# Reading a nanobody interface with a YCII-related protein

The target is a bacterial YCII-related domain-containing protein, possibly a single domain of it.

Target sequence: MYVAIFFQDLPGTAARRQAVVSEHRKYMEARSSQVLAAGATFTDDGKAVKGGSYVISVASMEEARAFVDNDPFTKAGLRAFVTIQPWIKAVFDGQFNIPTDDSPLYASSVA

The site spans three strand-and-loop stretches: Gln8 to Thr13, Thr43 to Lys50, and Arg79 to Phe81. The binder is a nanobody, numbered sequentially rather than by an antibody scheme.

Starting binder: QVQLVESGGGLVQAGGSLRLSCAASGFTISSDMVAWYRQAPGKEREWVAAIDGSGNQTKYADSVKGRFTISRDNAKNTVYLQMNSLKPEDTAVYYCYVWAYSEYWGQGTQVTVSA

Folding the sequences together gives this model.
């Protein structure tokens, strides 16, 4: 299943983020086969990182939570608030991946 | 013209209470996360509490859990820190931080807790 994750990070943590960024990048690189997308989010002026967002492939919501909890950024205390929700890959990289009829959009088949 | 102004600091006896305010002017904070930080003399600035834009989610440092409550009044463009059961180790300059269009922070308000 896919899961979308949104992070709101504590303000004033740029130095703390920099101190662990290489551990974070190694963590994400080692798991890149399950990461559909990942990126930092910024203030509107683009000058400060305020969080991030991931879309990952996991077997359960518990695995999604573990992915978040084991991230070096989480362990360093950067994440003030985390939202974790099931996600459907409707359109990705310009590819339309949903039915054209009124079929359900969420993963209802195991096939 | 953009300002965050902390107020409500002062001198208080141990076991006492204070309520800090962080008021924004020149911008709106109603959708933004706000955090309180403090810095004691000779120490690094440490995080104290955070509240999301809706006020539905709050988070506290372990050292203040059960004693401090963060809240917001979006109609007044203001965030509050209610500090109860104050201890001498709570003595610090308290700052509010917000991420909105940019990263903003106040000049701080002094809290002094006497034994």

None of these binders has been made or assayed, so all structures and binding effects are predictions. Each candidate adds mutations to the template, the best binder so far, and is compared with it.

## CDR3 and its partners in CDR1 and CDR2

Q: Determine whether predicted binding rises after Gln57→Tyr and Tyr101→Trp.

A: No, it falls. In the template, Gln57 rests on target Phe81, while Tyr101 lies against target Asp44 and Asp45, hydrogen-bonding backbone to backbone. The candidate cannot be placed reliably, so crowding by the larger rings is only a guess.

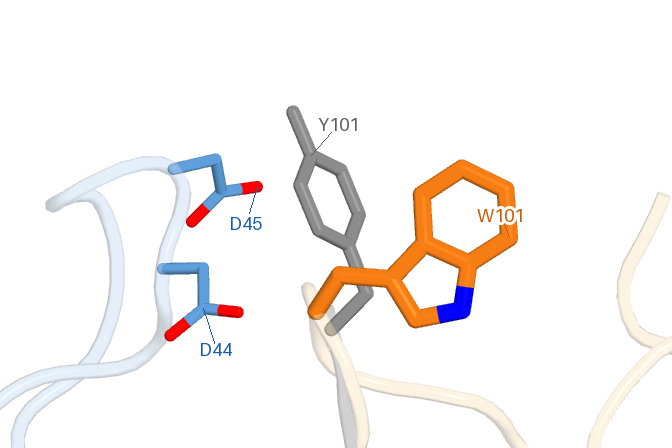
Tyr101→Trp beside target Asp44 and Asp45, with the old side chain gray, the new one orange and target residues blue. In every panel, a dashed line is a polar contact in that particular model; the description keeps to bonds found in a majority of the models.

Q: Would ordering Ala100→Leu with Tyr101→Gln give me a better predicted binder?

A: No, an equivalent one. Leu100, like alanine, only grazes the target. Gln101 trades the Asp44 and Asp45 backbone bonds for one to target Thr43 and still touches Asp45, suggesting that the ring is dispensable.

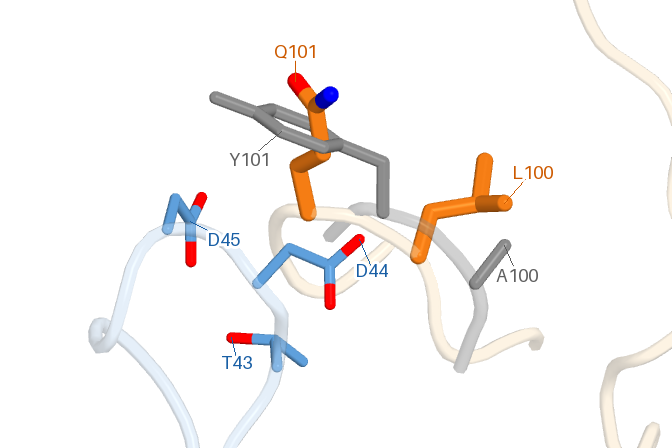
Tyr101→Gln and Ala100→Leu near target Thr43, Asp44 and Asp45.

Q: Were the binder to carry Ala50→Gly and Tyr101→Asp, how would it fare?

A: Likely far worse than the template, with no dependable binding mode. Glycine removes the methyl group touching target Phe81, and Asp101 brings negative charge toward the target's aspartates. Either could hurt.

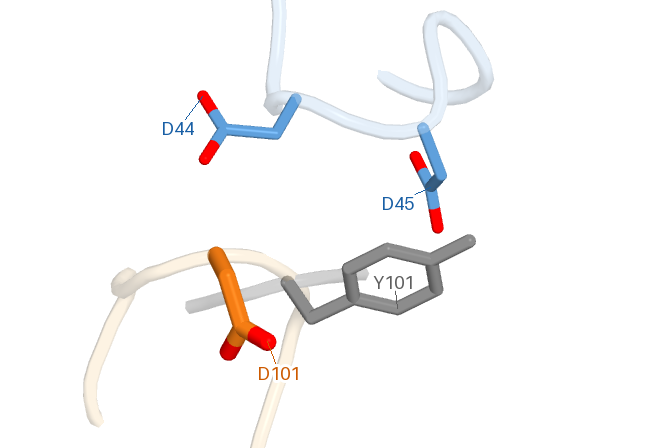
Tyr101→Asp beside target Asp44 and Asp45.

Q: Is the Met33→Leu, Ser102→Ala variant a poorer predicted binder?

A: No, it is a better one and becomes the template. Leu33 keeps methionine's contacts with target Pro11 and Phe81, exchanging Leu10 and Ala80 for Gln8. Ala102 gives up a hydrogen bond to target Asp45, while binder Trp99 gains one to the target's Asp9 backbone. Branched leucine may fit this nonpolar patch well, but neither mutation is tested alone.

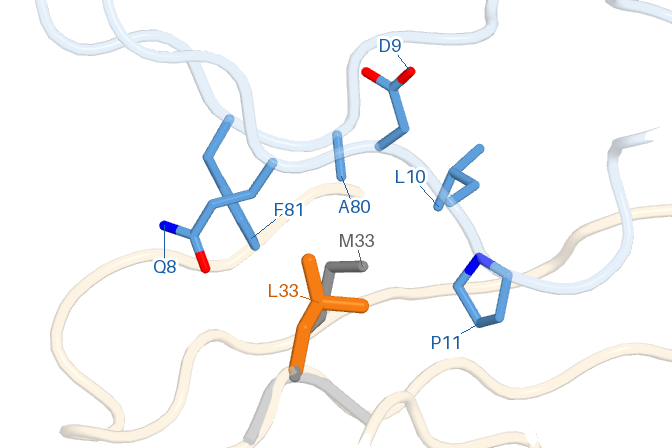
Met33→Leu among target Gln8, Leu10, Pro11, Ala80 and Phe81.

## The face toward Pro11 and Phe81

Q: Is predicted binding preserved, improved or reduced following Ala35→Asn and Ala100→Pro?

A: Greatly reduced, and the binder's position becomes uncertain. Ala35 sits against target Pro11, where a larger polar group may not fit. Ala100 hardly meets the target, but proline could distort CDR3.

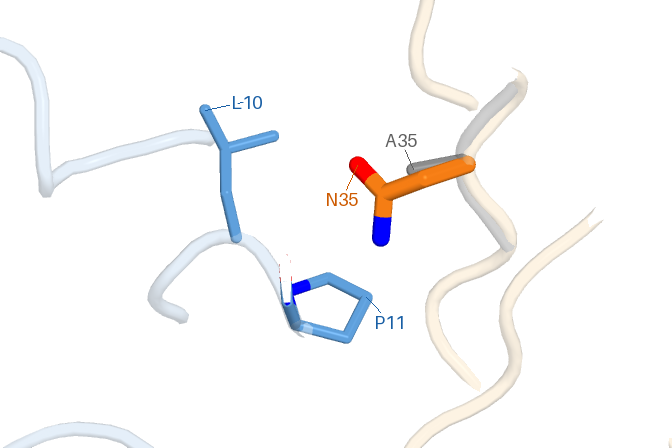
Ala35→Asn, overlaid on the template's pose, near target Leu10 and Pro11.

Q: True or false: Leu33→Ser with Tyr101→Lys weakens predicted binding.

A: True, it becomes much weaker, and no convincing complex emerges. Serine probably cannot replace leucine's packing against target Gln8, Pro11 and Phe81. Any attraction between Lys101 and the target's aspartates fails to rescue the pair.

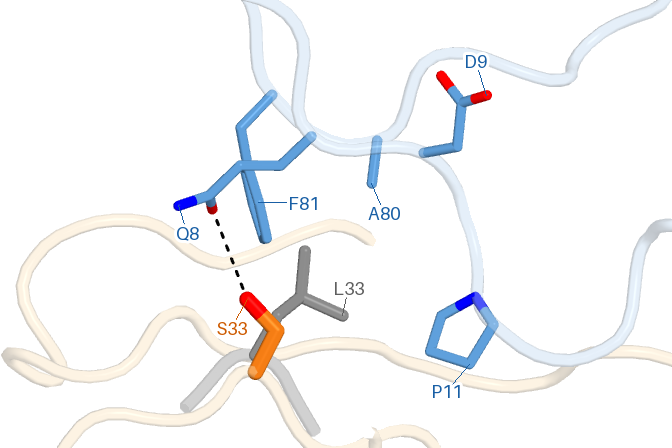
Leu33→Ser near target Gln8, Pro11 and Phe81.

Q: Determine whether predicted binding rises after Ala50→Arg and Tyr101→Asn.

A: No, it falls sharply, leaving no reliable placement. Long, charged arginine seems ill suited to alanine's spot beside target Phe81. This pair cannot reveal Asn101's own effect at target Asp44 and Asp45.

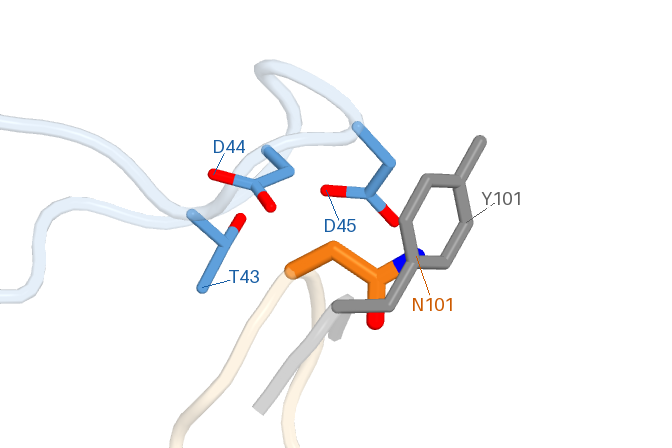
Tyr101→Asn, overlaid on the template's pose, near target Thr43, Asp44 and Asp45.

## CDR2 and the CDR3 loop

Q: Would ordering Asp52→Asn with Trp99→Asn give me a better predicted binder?

A: Yes, and it becomes the template. Position 52 stays against target Phe81, now uncharged. Asn99 loses tryptophan's bond to target Asp9 and some packing, but hydrogen-bonds to the Val49 backbone and, through its own backbone, to Lys50. Binder Asp32 also gains a salt bridge with target Lys50. These polar links plausibly outweigh the lost bulk, though Asn52 may contribute.

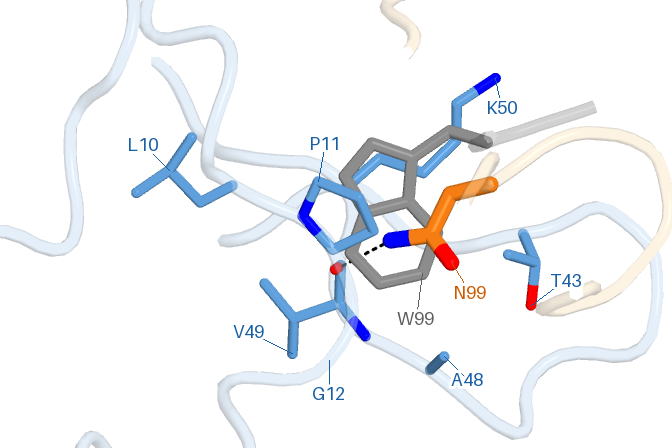
Trp99→Asn among target Pro11, Thr43, Val49 and Lys50.

Q: Were the binder to carry Gln57→Trp and Thr58→Ile, how would it fare?

A: Likely far worse, with no settled position on the target. In the template, Gln57 leans on target Phe81 and Thr58 just brushes it. As with candidate 1, a ring at 57 may crowd this edge.

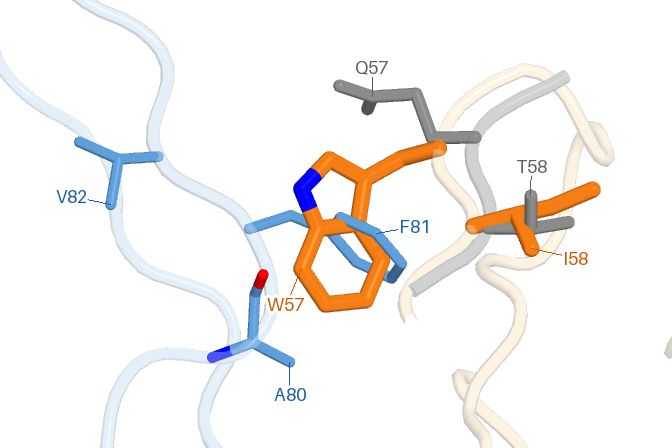
Gln57→Trp and Thr58→Ile, overlaid on the template's pose, near target Ala80, Phe81 and Val82.

Q: Is the Ala50→Trp, Glu103→Trp variant a poorer predicted binder?

A: Yes, a much poorer one, lacking a credible binding mode. Trp50 may be too large beside target Phe81, and Trp103 removes the carboxylate that bonds to the target's Gly12 backbone.

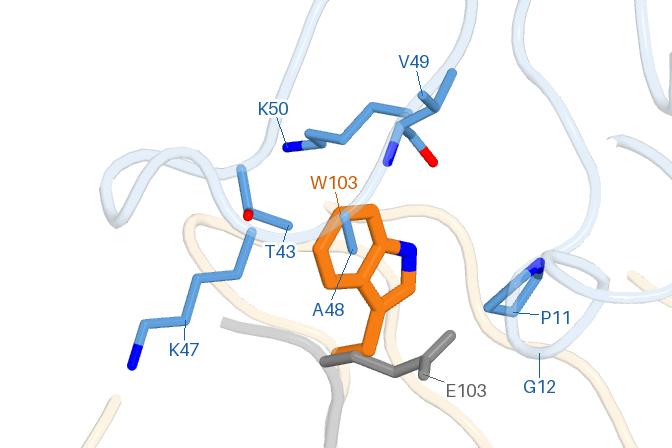
Glu103→Trp, overlaid on the template's pose, near target Gly12, Thr43 and Ala48.

Q: Is predicted binding preserved, improved or reduced following Asn56→Asp and Tyr101→Asn?

A: Improved, making this the template. Position 56 has no lasting target contact before or after. Asn101 keeps both backbone bonds to target Asp44 and Asp45, though it packs only on Asp44. Binder Glu103 trades its bond to target Gly12 for contact with Ala48. These contacts do not clearly explain the gain, but tolerance of Asn101 points to Arg50 as candidate 7's likelier problem.

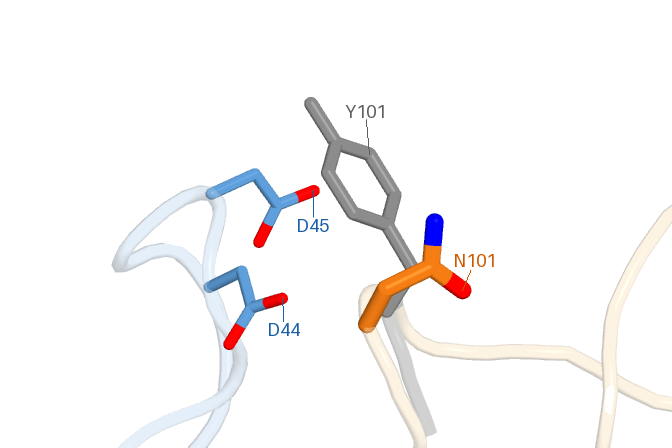
Tyr101→Asn beside target Asp44 and Asp45.

Q: True or false: Lys59→Val with Ala102→Tyr weakens predicted binding.

A: True, it becomes far weaker. Val59 still touches target Ala80 and Phe81 but cannot make lysine's hydrogen bond to the Arg79 backbone. Tyr102 adds packing on target Asp45, while binder Asn101 loses its backbone bond there. Either lost bond could matter.

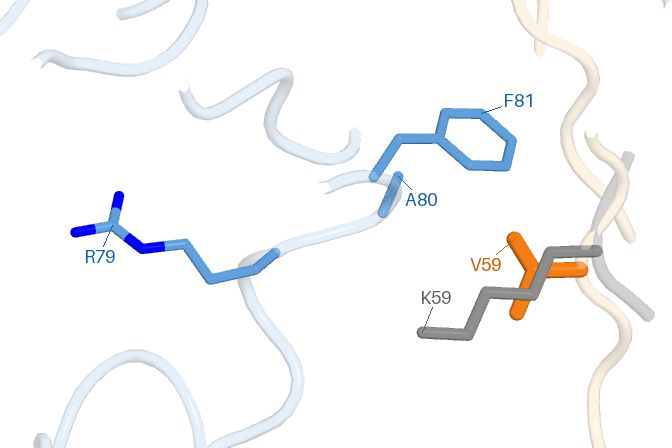
Lys59→Val beside target Arg79, Ala80 and Phe81.

## CDR3 along the Thr43 to Lys50 stretch

Q: Determine whether predicted binding rises after Asn99→Leu and Asn101→Asp.

A: No, it falls steeply. Leu99 adds packing on target Lys50 but loses the bond to Val49, having no polar side-chain group. Asp101 retains its backbone bonds, yet may be repelled by target Asp44 and Asp45.

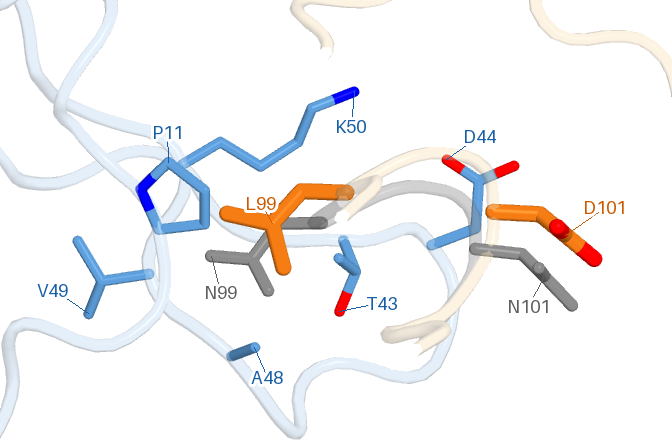
Asn99→Leu and Asn101→Asp near target Asp44, Val49 and Lys50.

Q: Would ordering Asn101→Arg with Glu103→Asp give me a better predicted binder?

A: No, a far worse one. Arg101 keeps the backbone bonds but forms no salt bridge with the target's aspartates. The shorter Asp103 scarcely reaches target Ala48, and binder Asn99 loses its bond to target Val49, hinting that the loop shifts.

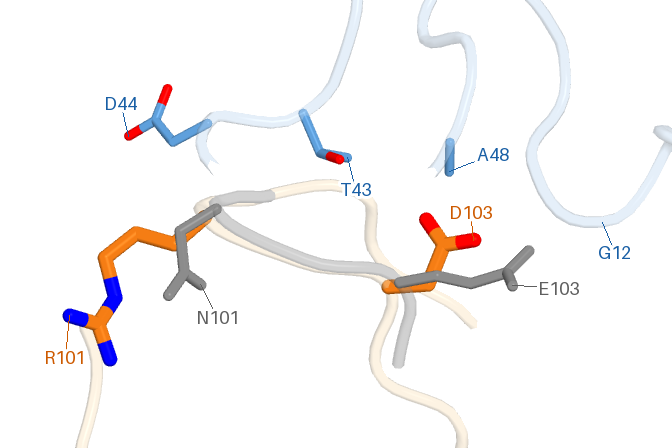
Asn101→Arg and Glu103→Asp near target Thr43, Asp44 and Ala48.

## Around Phe81 and the Pro11 loop

Q: Were the binder to carry Ala50→Tyr and Lys59→Arg, how would it fare?

A: Likely far worse. Where alanine only grazes the target, Tyr50 presses on Leu10, Ala80 and Phe81 and bonds to the Ala80 backbone. However, Arg59 loses the target's Arg79 and Ala80, and binder Leu33 loses target Gln8. The new contacts may come at their neighbours' expense.

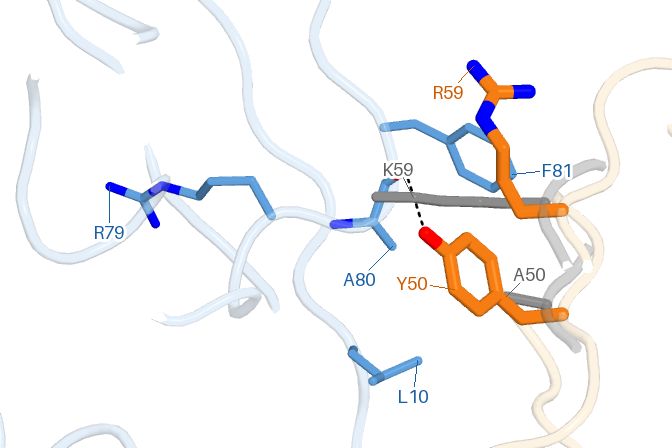
Ala50→Tyr and Lys59→Arg near target Leu10, Arg79, Ala80 and Phe81.

Q: Is the Tyr97→Ile, Asn99→Leu variant a poorer predicted binder?

A: Yes, a poorer one. Ile97 keeps target Pro11 but loses Gly12, which binder Trp105 now touches. Leu99 again lacks the bond to target Val49, supporting the inference that asparagine's amide matters.

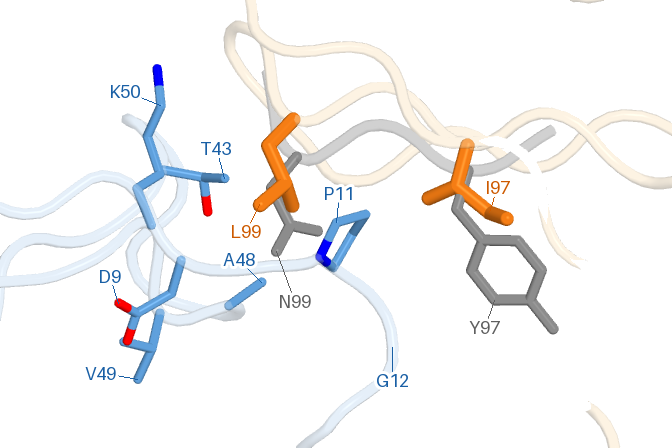
Asn99→Leu and Tyr97→Ile near target Pro11, Gly12, Val49 and Lys50.

Q: Is predicted binding preserved, improved or reduced following Ala35→Leu and Lys59→Tyr?

A: Strongly reduced, with no trustworthy placement. Leu35 may overfill the space against target Pro11, and Tyr59 removes the amine that reaches the target's Arg79 backbone.

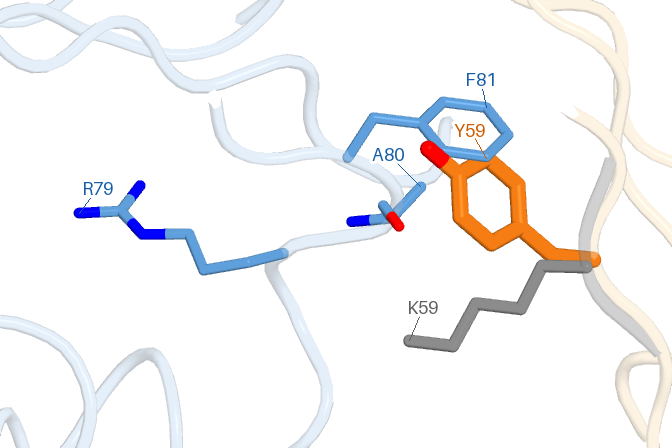
Lys59→Tyr, overlaid on the template's pose, near target Arg79, Ala80 and Phe81.

## What this target wants

Candidate 11 is the best overall, carrying Met33→Leu, Asp52→Asn, Asn56→Asp, Trp99→Asn, Tyr101→Asn and Ser102→Ala. It is predicted to bind far better than the starting binder, with moderate confidence in its interface.

Final binder: QVQLVESGGGLVQAGGSLRLSCAASGFTISSDLVAWYRQAPGKEREWVAAINGSGDQTKYADSVKGRFTISRDNAKNTVYLQMNSLKPEDTAVYYCYVNANAEYWGQGTQVTVSA

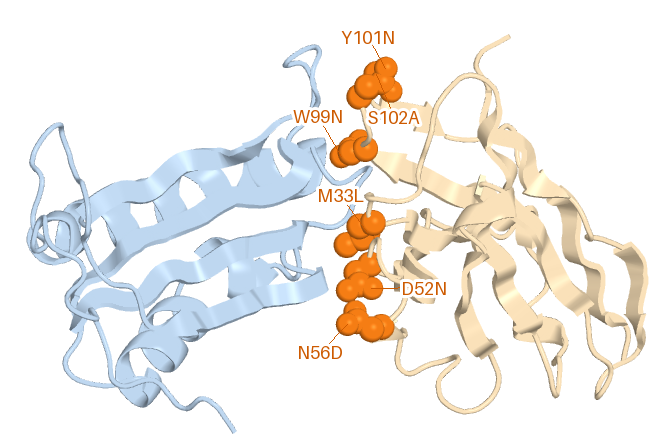
The whole final complex, with the target pale blue, the binder pale orange and side chains that differ from the start as orange spheres.

Because mutations come in pairs, preferences at single positions remain inferences. The predictions favor nonpolar packing around target Leu10, Pro11 and Phe81, from binder Leu33, Trp47 and Tyr97, with small alanines at 35 and 50. Neutral amides at 52 and 57 border target Phe81.

They also favor well-placed polar links: binder Tyr37 to the target's Pro11 backbone, Lys59 to the Arg79 backbone, Asn99 to Val49 and Lys50, Asp32 to Lys50, and the backbone of Asn101 to Asp44 and Asp45. Binder Glu103 rests on target Ala48.

The predictions disfavor replacing Ala35, Ala50, Lys59 or Glu103, and candidates with rings at 57, leucine at 99 or either charge at 101. On this surface, fit and backbone hydrogen bonding appear to count for more than added bulk.